The target was a GerMN domain-containing protein from Acidobacteriota. The site addressed by the binder lay mainly across its strands, where exposed hydrophobic side chains sat among polar and charged ones, and it extended onto adjoining loops and a helical segment.

The target sequence was: MRKKLYILSAIALLLTVTAHAPSAAAPHTFHTSLMRVEYNRQEQLVEVSIQVFSHDLENILSRRSKKRIRLDKTPEAAKLALAYLNDAVNLKNRDGQLKTFSWVGMESQADAVWLYVETKMPEGLDGAQIRNRIFFDLLEDQVNLVHFKYDGKKADLSFKRGEDFKAIPETQPDKK

The starting design, a 78-residue minibinder, was: MKSIKELEEELKKLREEYDKLRIKLFANGKAPDIYFTRDKNGERTFEIDEDPYSDAGKEAIKILEKIKKVREKIRAKQ

Predicted complex (target, then binder):
Amino acid sequence: MRKKLYILSAIALLLTVTAHAPSAAAPHTFHTSLMRVEYNRQEQLVEVSIQVFSHDLENILSRRSKKRIRLDKTPEAAKLALAYLNDAVNLKNRDGQLKTFSWVGMESQADAVWLYVETKMPEGLDGAQIRNRIFFDLLEDQVNLVHFKYDGKKADLSFKRGEDFKAIPETQPDKK
Amino acid sequence: MKSIKELEEELKKLREEYDKLRIKLFANGKAPDIYFTRDKNGERTFEIDEDPYSDAGKEAIKILEKIKKVREKIRAKQ
Repeated sequence: MRKKLYILSAIALLLTVTAHAPSAAAPHTFHTSLMRVEYNRQEQLVEVSIQVFSHDLENILSRRSKKRIRLDKTPEAAKLALAYLNDAVNLKNRDGQLKTFSWVGMESQADAVWLYVETKMPEGLDGAQIRNRIFFDLLEDQVNLVHFKYDGKKADLSFKRGEDFKAIPETQPDKK
Repeated sequence: MKSIKELEEELKKLREEYDKLRIKLFANGKAPDIYFTRDKNGERTFEIDEDPYSDAGKEAIKILEKIKKVREKIRAKQ
């Protein structure tokens, strides 16, 4: 069964926030990853989608396994990717219990790869904390962007090298 | 006949362009439309909407293809 949801998005709002950035130095190169975290209340699952460059994932998996890993040719690539994600992405429920992700799948899109994992979490995301350390051991200027959607709420976090667990933020303050 | 240094500069530029579009794609939640579900055996899986991409998503894929080509050129020189 497929659903299509058409949501008007505030791309102009994102650009407006970027316009507030201070103008300090020459253009800076950074690397990103994107993570989307959704809560499926019917299944009581946290569903996680991650997009990274395929080359970066191959590099970290090759380093960790001490062998050349190609996502499209190495049979154990998915298992190695899952193990890496469980090390690099850490989710605690409201009671401080760490969750272990299970593999759902992956797909390649030219030089990008989407990774899909999930974990059972009957408590939902209220009071949860997350840490995202993807590629901090590989890339110096990595920024990990996390978008949450759960229980009618939306939120964003980012992670840079040296940052630890963050509380999943509540939505906007009261409107005047 | 670009040098490795010139190819690495080109790669850096393409990755920067892609990062701008990646945020737009993900923030919109429209491409790809991916739904976690169950297969006939009850195992968790995902479905992809057959029409997954906006115009920005199509542009992002073109950049990813250019990145792939530049990386293959670098590999060929090593």

All structures and effects on binding described here were computed, and none was measured. The binder presented two helices and two strands. Its first helix lay against target Thr32, Leu34, Gln51 and Phe53, its strands covered Val104 and Tyr116, and its second helix reached Phe53 and the loop around Asp111. Each candidate was made from the current lead, initially the starting design, and compared with it.

The first candidate, D51E, was predicted to push binding sharply downward. Binder Asp51 sat in a loop with no lasting contact with the target, and the glutamate variant could not be docked reliably. The mutation kept the charge and added only a methylene group, so the contacts offered no explanation.

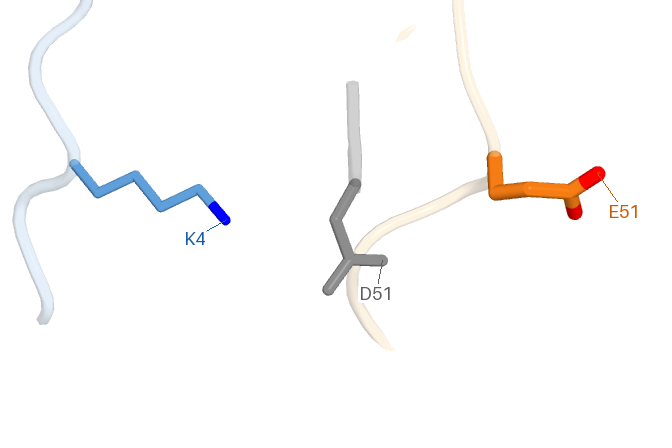
D51E is shown near target Lys4, with the old side chain in gray, the new one in orange and target residues in blue. In every panel, a dashed line is a polar contact in that particular model; the discussion ignores those that don't recur across predictions.

Relative to the current lead, Y18F, R44A and L64V together made a much poorer predicted binder. Binder Tyr18 had hydrogen-bonded to target Gln51 and rested on Phe53, Arg44 had formed salt bridges with Glu47 and Glu118, and Leu64 had lain against Phe53 and Ala112. A hydroxyl, a charge and some hydrophobic bulk were removed at once. No dependable complex emerged, and the loss could not be assigned to any one mutation.

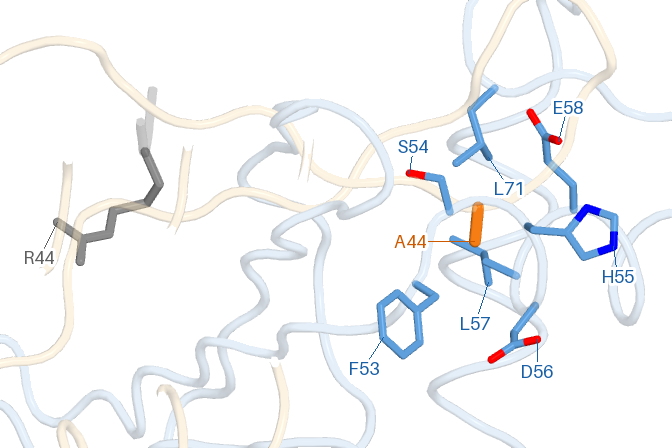
R44A is shown with target residues including Phe53, His55, Asp56 and Glu58.

The variant carrying Y18D, I48V and I61W was set against the lead, and its computed binding was far inferior. On the binder, aspartate replaced the ring beside target Phe53, valine shortened a side chain touching Glu107, and a bulky tryptophan replaced one that only grazed Gln109. With the variant's placement uncertain, lost packing and crowding both remained possible causes.

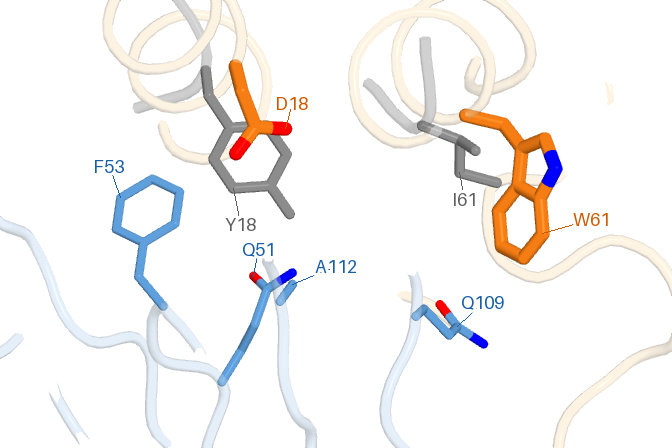
Y18D and I61W are shown with target Gln51, Phe53, Gln109 and Ala112.

L64Y alone drove predicted binding steeply down. Binder Leu64, on the second helix, had fitted against target Phe53 and Ala112, whereas the tyrosine variant found no convincing position. That nonpolar space probably suited leucine better than a longer, rigid ring ending in a hydroxyl.

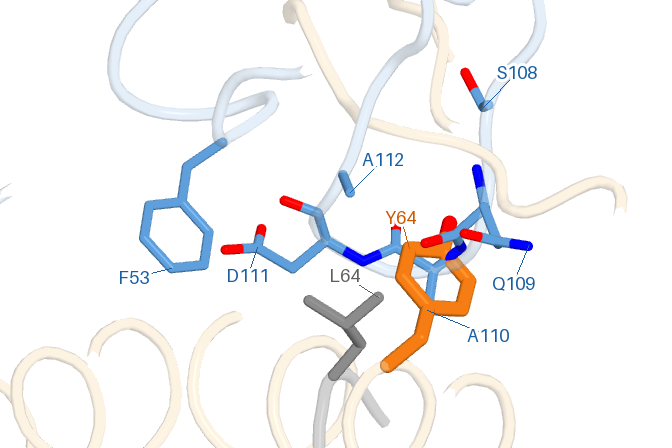
L64Y is shown with target Phe53 and the segment from Ser108 to Ala112.

Combining R44K, E50L and R75W yielded a poorer binder in the calculations. Lysine retained the charge of binder Arg44 but lacked its broad guanidinium group for pairing with target Glu47 and Glu118. Tryptophan removed the charge with which Arg75 had bridged to target Glu58, while binder Glu50 had no persistent partner. Weaker charge pairing was a plausible cause, although the complex was too uncertain to show it.

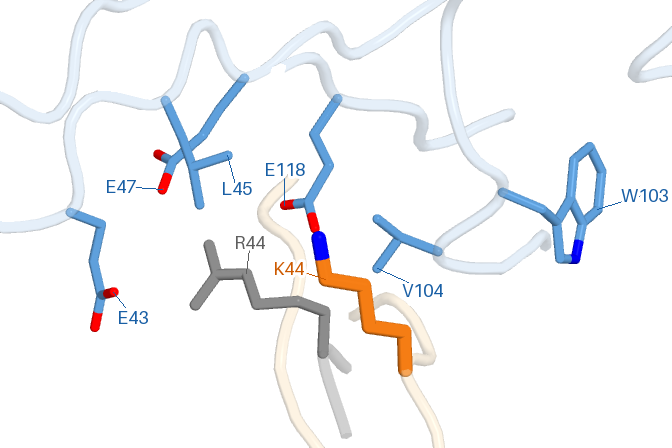
R44K is shown with target residues including Leu45, Glu47, Val104 and Glu118.

When R15S, D33Y and Y35L were tested together, modelled binding was greatly inferior to that of the lead. Binder Arg15 had hydrogen-bonded to target His31, lain along Phe53 and paired with Asp56, a span beyond the reach of serine. Binder Asp33 and Tyr35 had made no regular contacts. The variant had no well-defined binding mode, perhaps through loss of the arginine, though that mutation was not isolated.

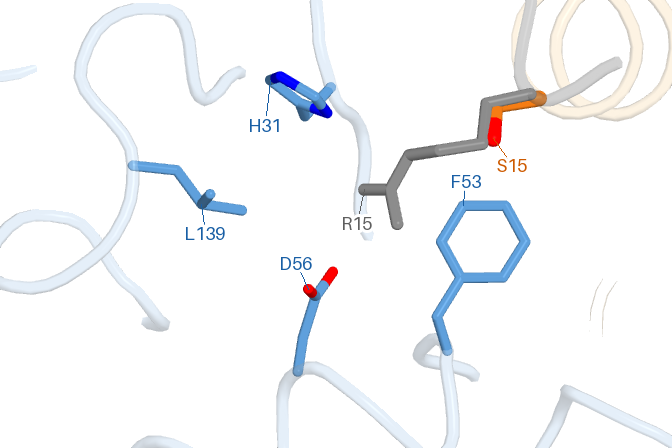
R15S is shown with target His31, Phe53, Asp56 and Leu139.

E65K moved predicted binding downward. Binder Glu65 had only brushed target Ala110, and after the charge reversal the binder could not be placed with confidence. So marginal a contact did not account for the result.

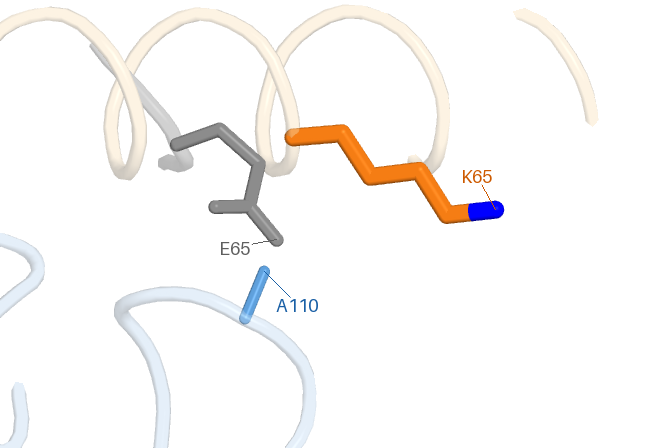
E65K is shown beside target Ala110.

Compared with the lead, F26H, R44A and E50D produced a weaker predicted binder. Binder Phe26 had nestled against target Leu34, Met35 and His147, a patch likely to suit a smaller, more polar histidine less well. Alanine again removed the charge at binder position 44, and position 50 had been free of stable contacts. No reliable complex was available to separate these effects.

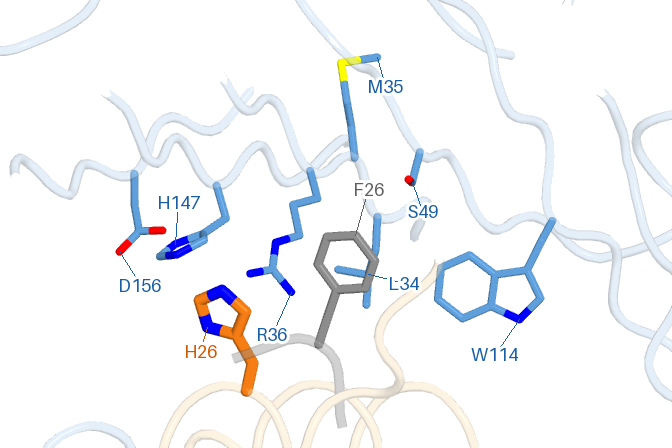
F26H is shown with target residues including Leu34, Met35 and His147.

The Y18I, R22I and E50I variant was computed to bind about as well as the lead, though in a different orientation. Binder Ile18 kept neither of the tyrosine's contacts with target Gln51 and Phe53. Ile22 exchanged the arginine's hydrogen bonds to Thr32 and Gln51 for packing against Leu145, and position 50 stayed off the interface. The new arrangement may have compensated for the lost polar bonds, but the lead was unchanged.

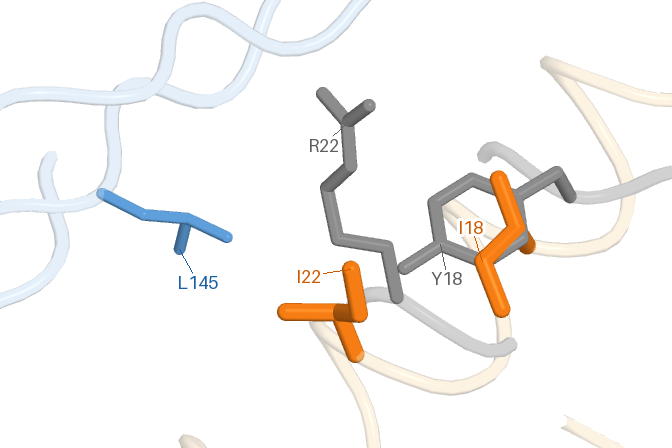
R22I and Y18I are shown with target Leu145.

R22N, F26Y and D49S pushed predicted binding in neither direction. Binder Asn22 still hydrogen-bonded to target Gln51 but no longer to Thr32, and Tyr26 retained only Leu34 of its former partners. Position 49 remained out of contact, while binder Arg75 came to rest against target Arg70. The design apparently tolerated these losses, but it did not displace the lead.

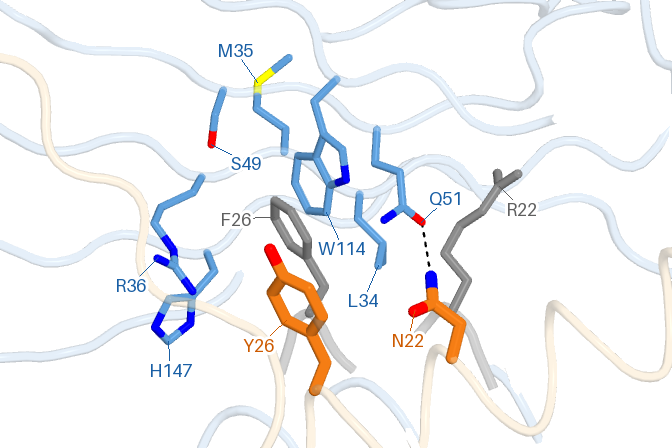
F26Y and R22N are shown with target residues including Leu34, Met35, Gln51 and His147.

Relative to the lead, E16K, I23L and I67A made a better predicted binder, and all three were carried forward. Binder Lys16 lost the glutamate's contact with target Thr29, Leu23 kept Leu145 but left Leu14, and Ala67 kept Asp111 but left Phe53. The binder shifted, bringing its Phe26 onto target Val146, Ala31 onto Arg36 and Pro32 onto Leu34. It gave up the links from its Arg15 to target His31, Ile34 to Tyr116 and Arg38 to Glu43. Since the mutated residues mainly shed contacts, the benefit probably came from this reseating.

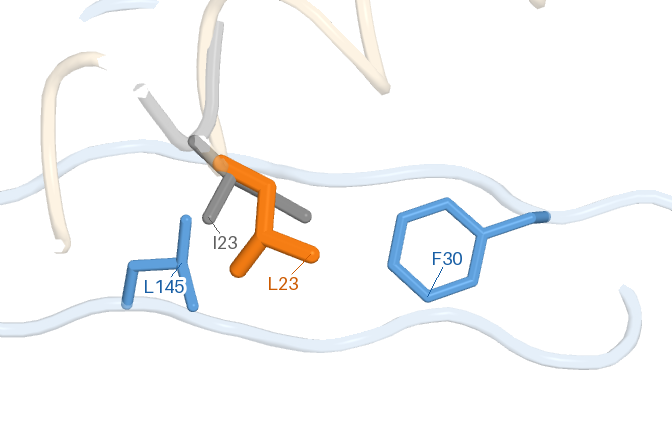
I23L is shown with target Phe30 and Leu145.

Set against the new lead, the R22A, P32L and R44V variant was far inferior in modelled binding. Binder Ala22 scarcely reached target Thr32, where arginine had hydrogen-bonded to side chains and backbone at both Thr32 and Gln51. Leu32 kept Leu34 but lost Arg36 and Trp114, and Val44 lost the salt bridge to Glu118. In the shifted complex, binder Asp33 paired with target Arg36, which apparently could not offset losses at three places.

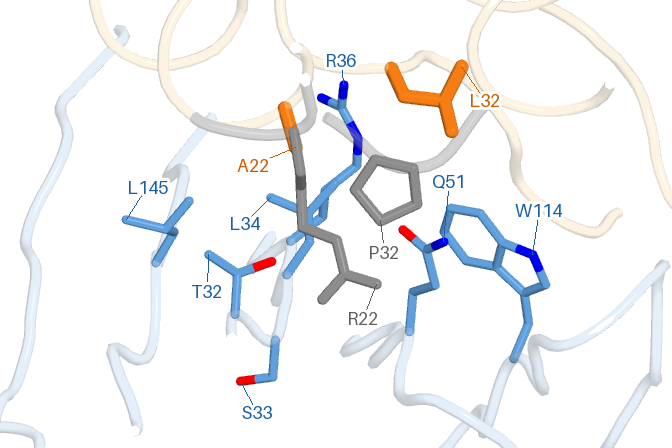
R22A and P32L are shown with target residues including Thr32, Leu34, Arg36, Gln51 and Trp114.

Y18F on its own pushed predicted binding strongly upward, and this candidate became the lead. The ring stayed on target Phe53 while the hydrogen bond to Gln51 disappeared. As the binder shifted, its Ile34 regained target Tyr116, and its Arg38 and Arg44 recovered salt bridges with Glu43 and Glu47, although some packing on Leu34, Arg36 and Leu45 was lost. Removing the hydroxyl may have let the strands settle more favorably. The earlier decline with Y18F had involved two other mutations and a different lead, so it had said little about phenylalanine itself.

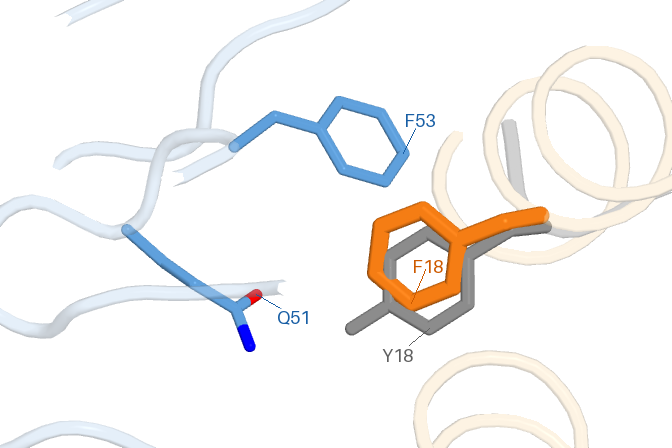
Y18F is shown with target Gln51 and Phe53.

D19H turned the lead into a much poorer predicted binder. Like the aspartate, binder His19 lay against target Phe30, His31 and Thr32 and hydrogen-bonded to Thr32, and it also touched Phe53. However, the binder moved, losing the packing of its Arg22 on Thr32 and Ile34 on Tyr116, along with the bridge from Arg38 to Glu43. The larger ring seemed to gain a local contact at the expense of the wider fit.

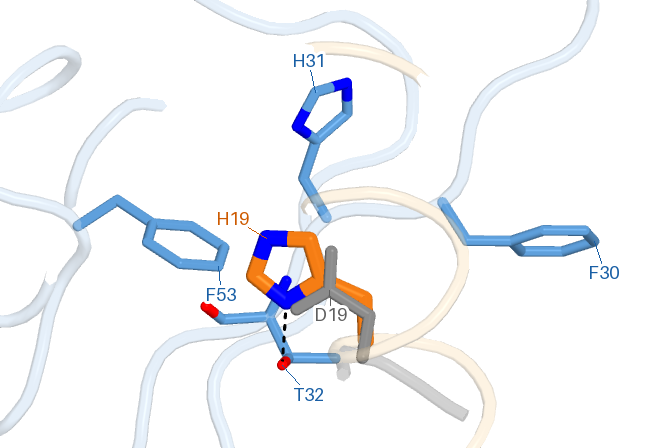
D19H is shown with target Phe30, His31, Thr32 and Phe53.

The L23K, P32S and D33E variant was compared with the lead, and its expected binding was far weaker. Binder Leu23 had sat against target Phe30 and Leu145, a hydrophobic setting ill suited to a charge. Pro32 had rested on Trp114, and Asp33 had only skimmed Arg36. No trustworthy complex was obtained, leaving a misplaced lysine and a more flexible loop as possible explanations.

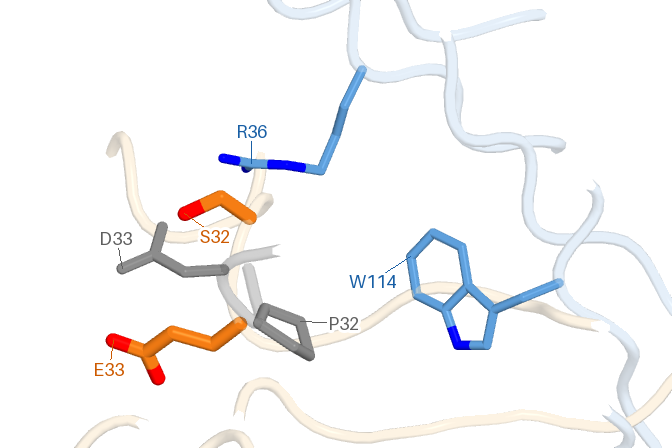
P32S and D33E are shown with target Arg36 and Trp114.

I4L, A31V and I48L together raised predicted binding and were retained in the lead. Binder position 4 was away from the interface before and after. Val31 lay against target Leu34 and His147, whereas alanine had touched Arg36. Leu48 settled on Trp114, where isoleucine had only glanced off Glu107, Trp114 and Tyr116. Closer hydrophobic packing was the likely source of the gain, though the individual contributions were not separated.

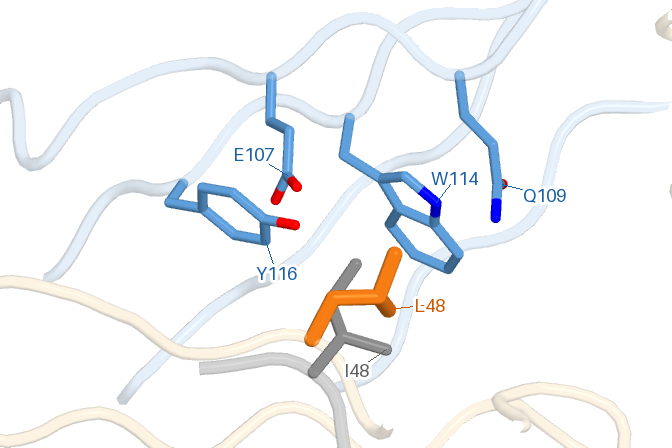
I48L is shown with target Glu107, Gln109, Trp114 and Tyr116.

Relative to that lead, I61L gave a far poorer binder by prediction. Binder Ile61 had made only faint contact with target Gln109, yet its isomer left the complex poorly defined. The contacts did not explain this, and an effect on the binder's own packing was only a conjecture.

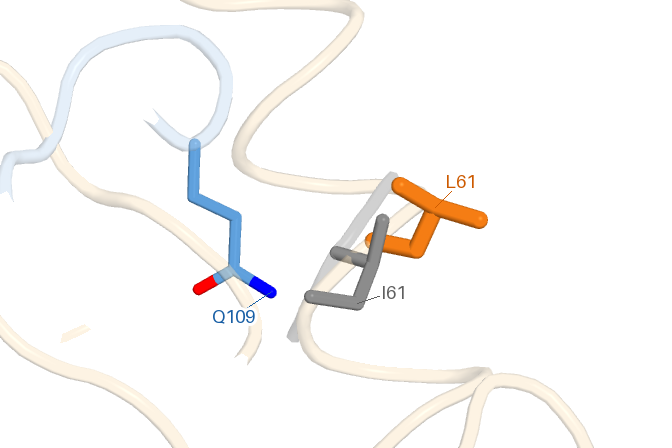
I61L is shown beside target Gln109.

The best design overall carried I4L, E16K, Y18F, I23L, A31V, I48L and I67A. It was predicted to bind far better than the starting design, through a confidently modelled interface.

Its sequence was: MKSLKELEEELKKLRKEFDKLRLKLFANGKVPDIYFTRDKNGERTFELDEDPYSDAGKEAIKILEKAKKVREKIRAKQ

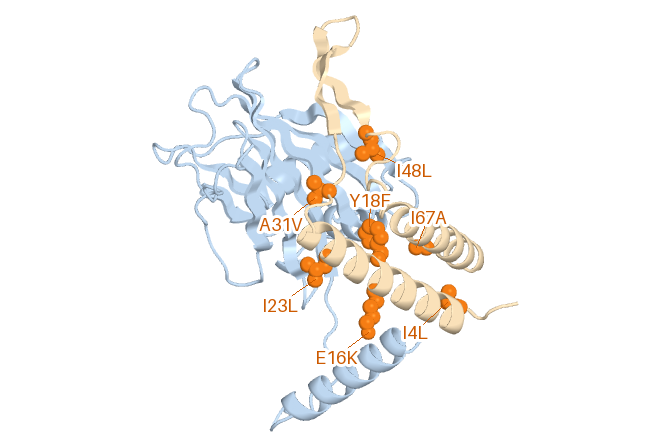
The final complex is shown with the target in pale blue, the binder in pale orange and the side chains that differ from the start as orange spheres.

The predictions favored a binder that covered the target's exposed hydrophobic residues with closely fitted nonpolar side chains. Binder Phe18 and Leu64 met target Phe53, while Leu23, Phe26 and Val31 covered the patch around Leu34, Leu145 and His147. Binder Pro32, Ile34, Phe36, Phe46 and Leu48 spread over Trp114 and Tyr116. Single mutations supported phenylalanine over tyrosine at position 18 and leucine over tyrosine at 64.

Among the polar contacts, the predictions favored a compact aspartate at binder position 19, hydrogen-bonded to target Thr32. Arg22 bonded to Thr32 and Gln51, although some combinations tolerated its replacement. Arginines met the target's acidic residues, with Arg15 at Asp56, Arg38 at Glu43, Arg44 at Glu47 and Glu118, Arg71 at Asp111 and Arg75 at Glu58. Every candidate that replaced Arg44 was predicted to bind worse, but always alongside other mutations. The calculations argued against bulkier rings at binder positions 19 and 64, and against D51E, E65K and I61L, even though those three residues made little or no contact with the target.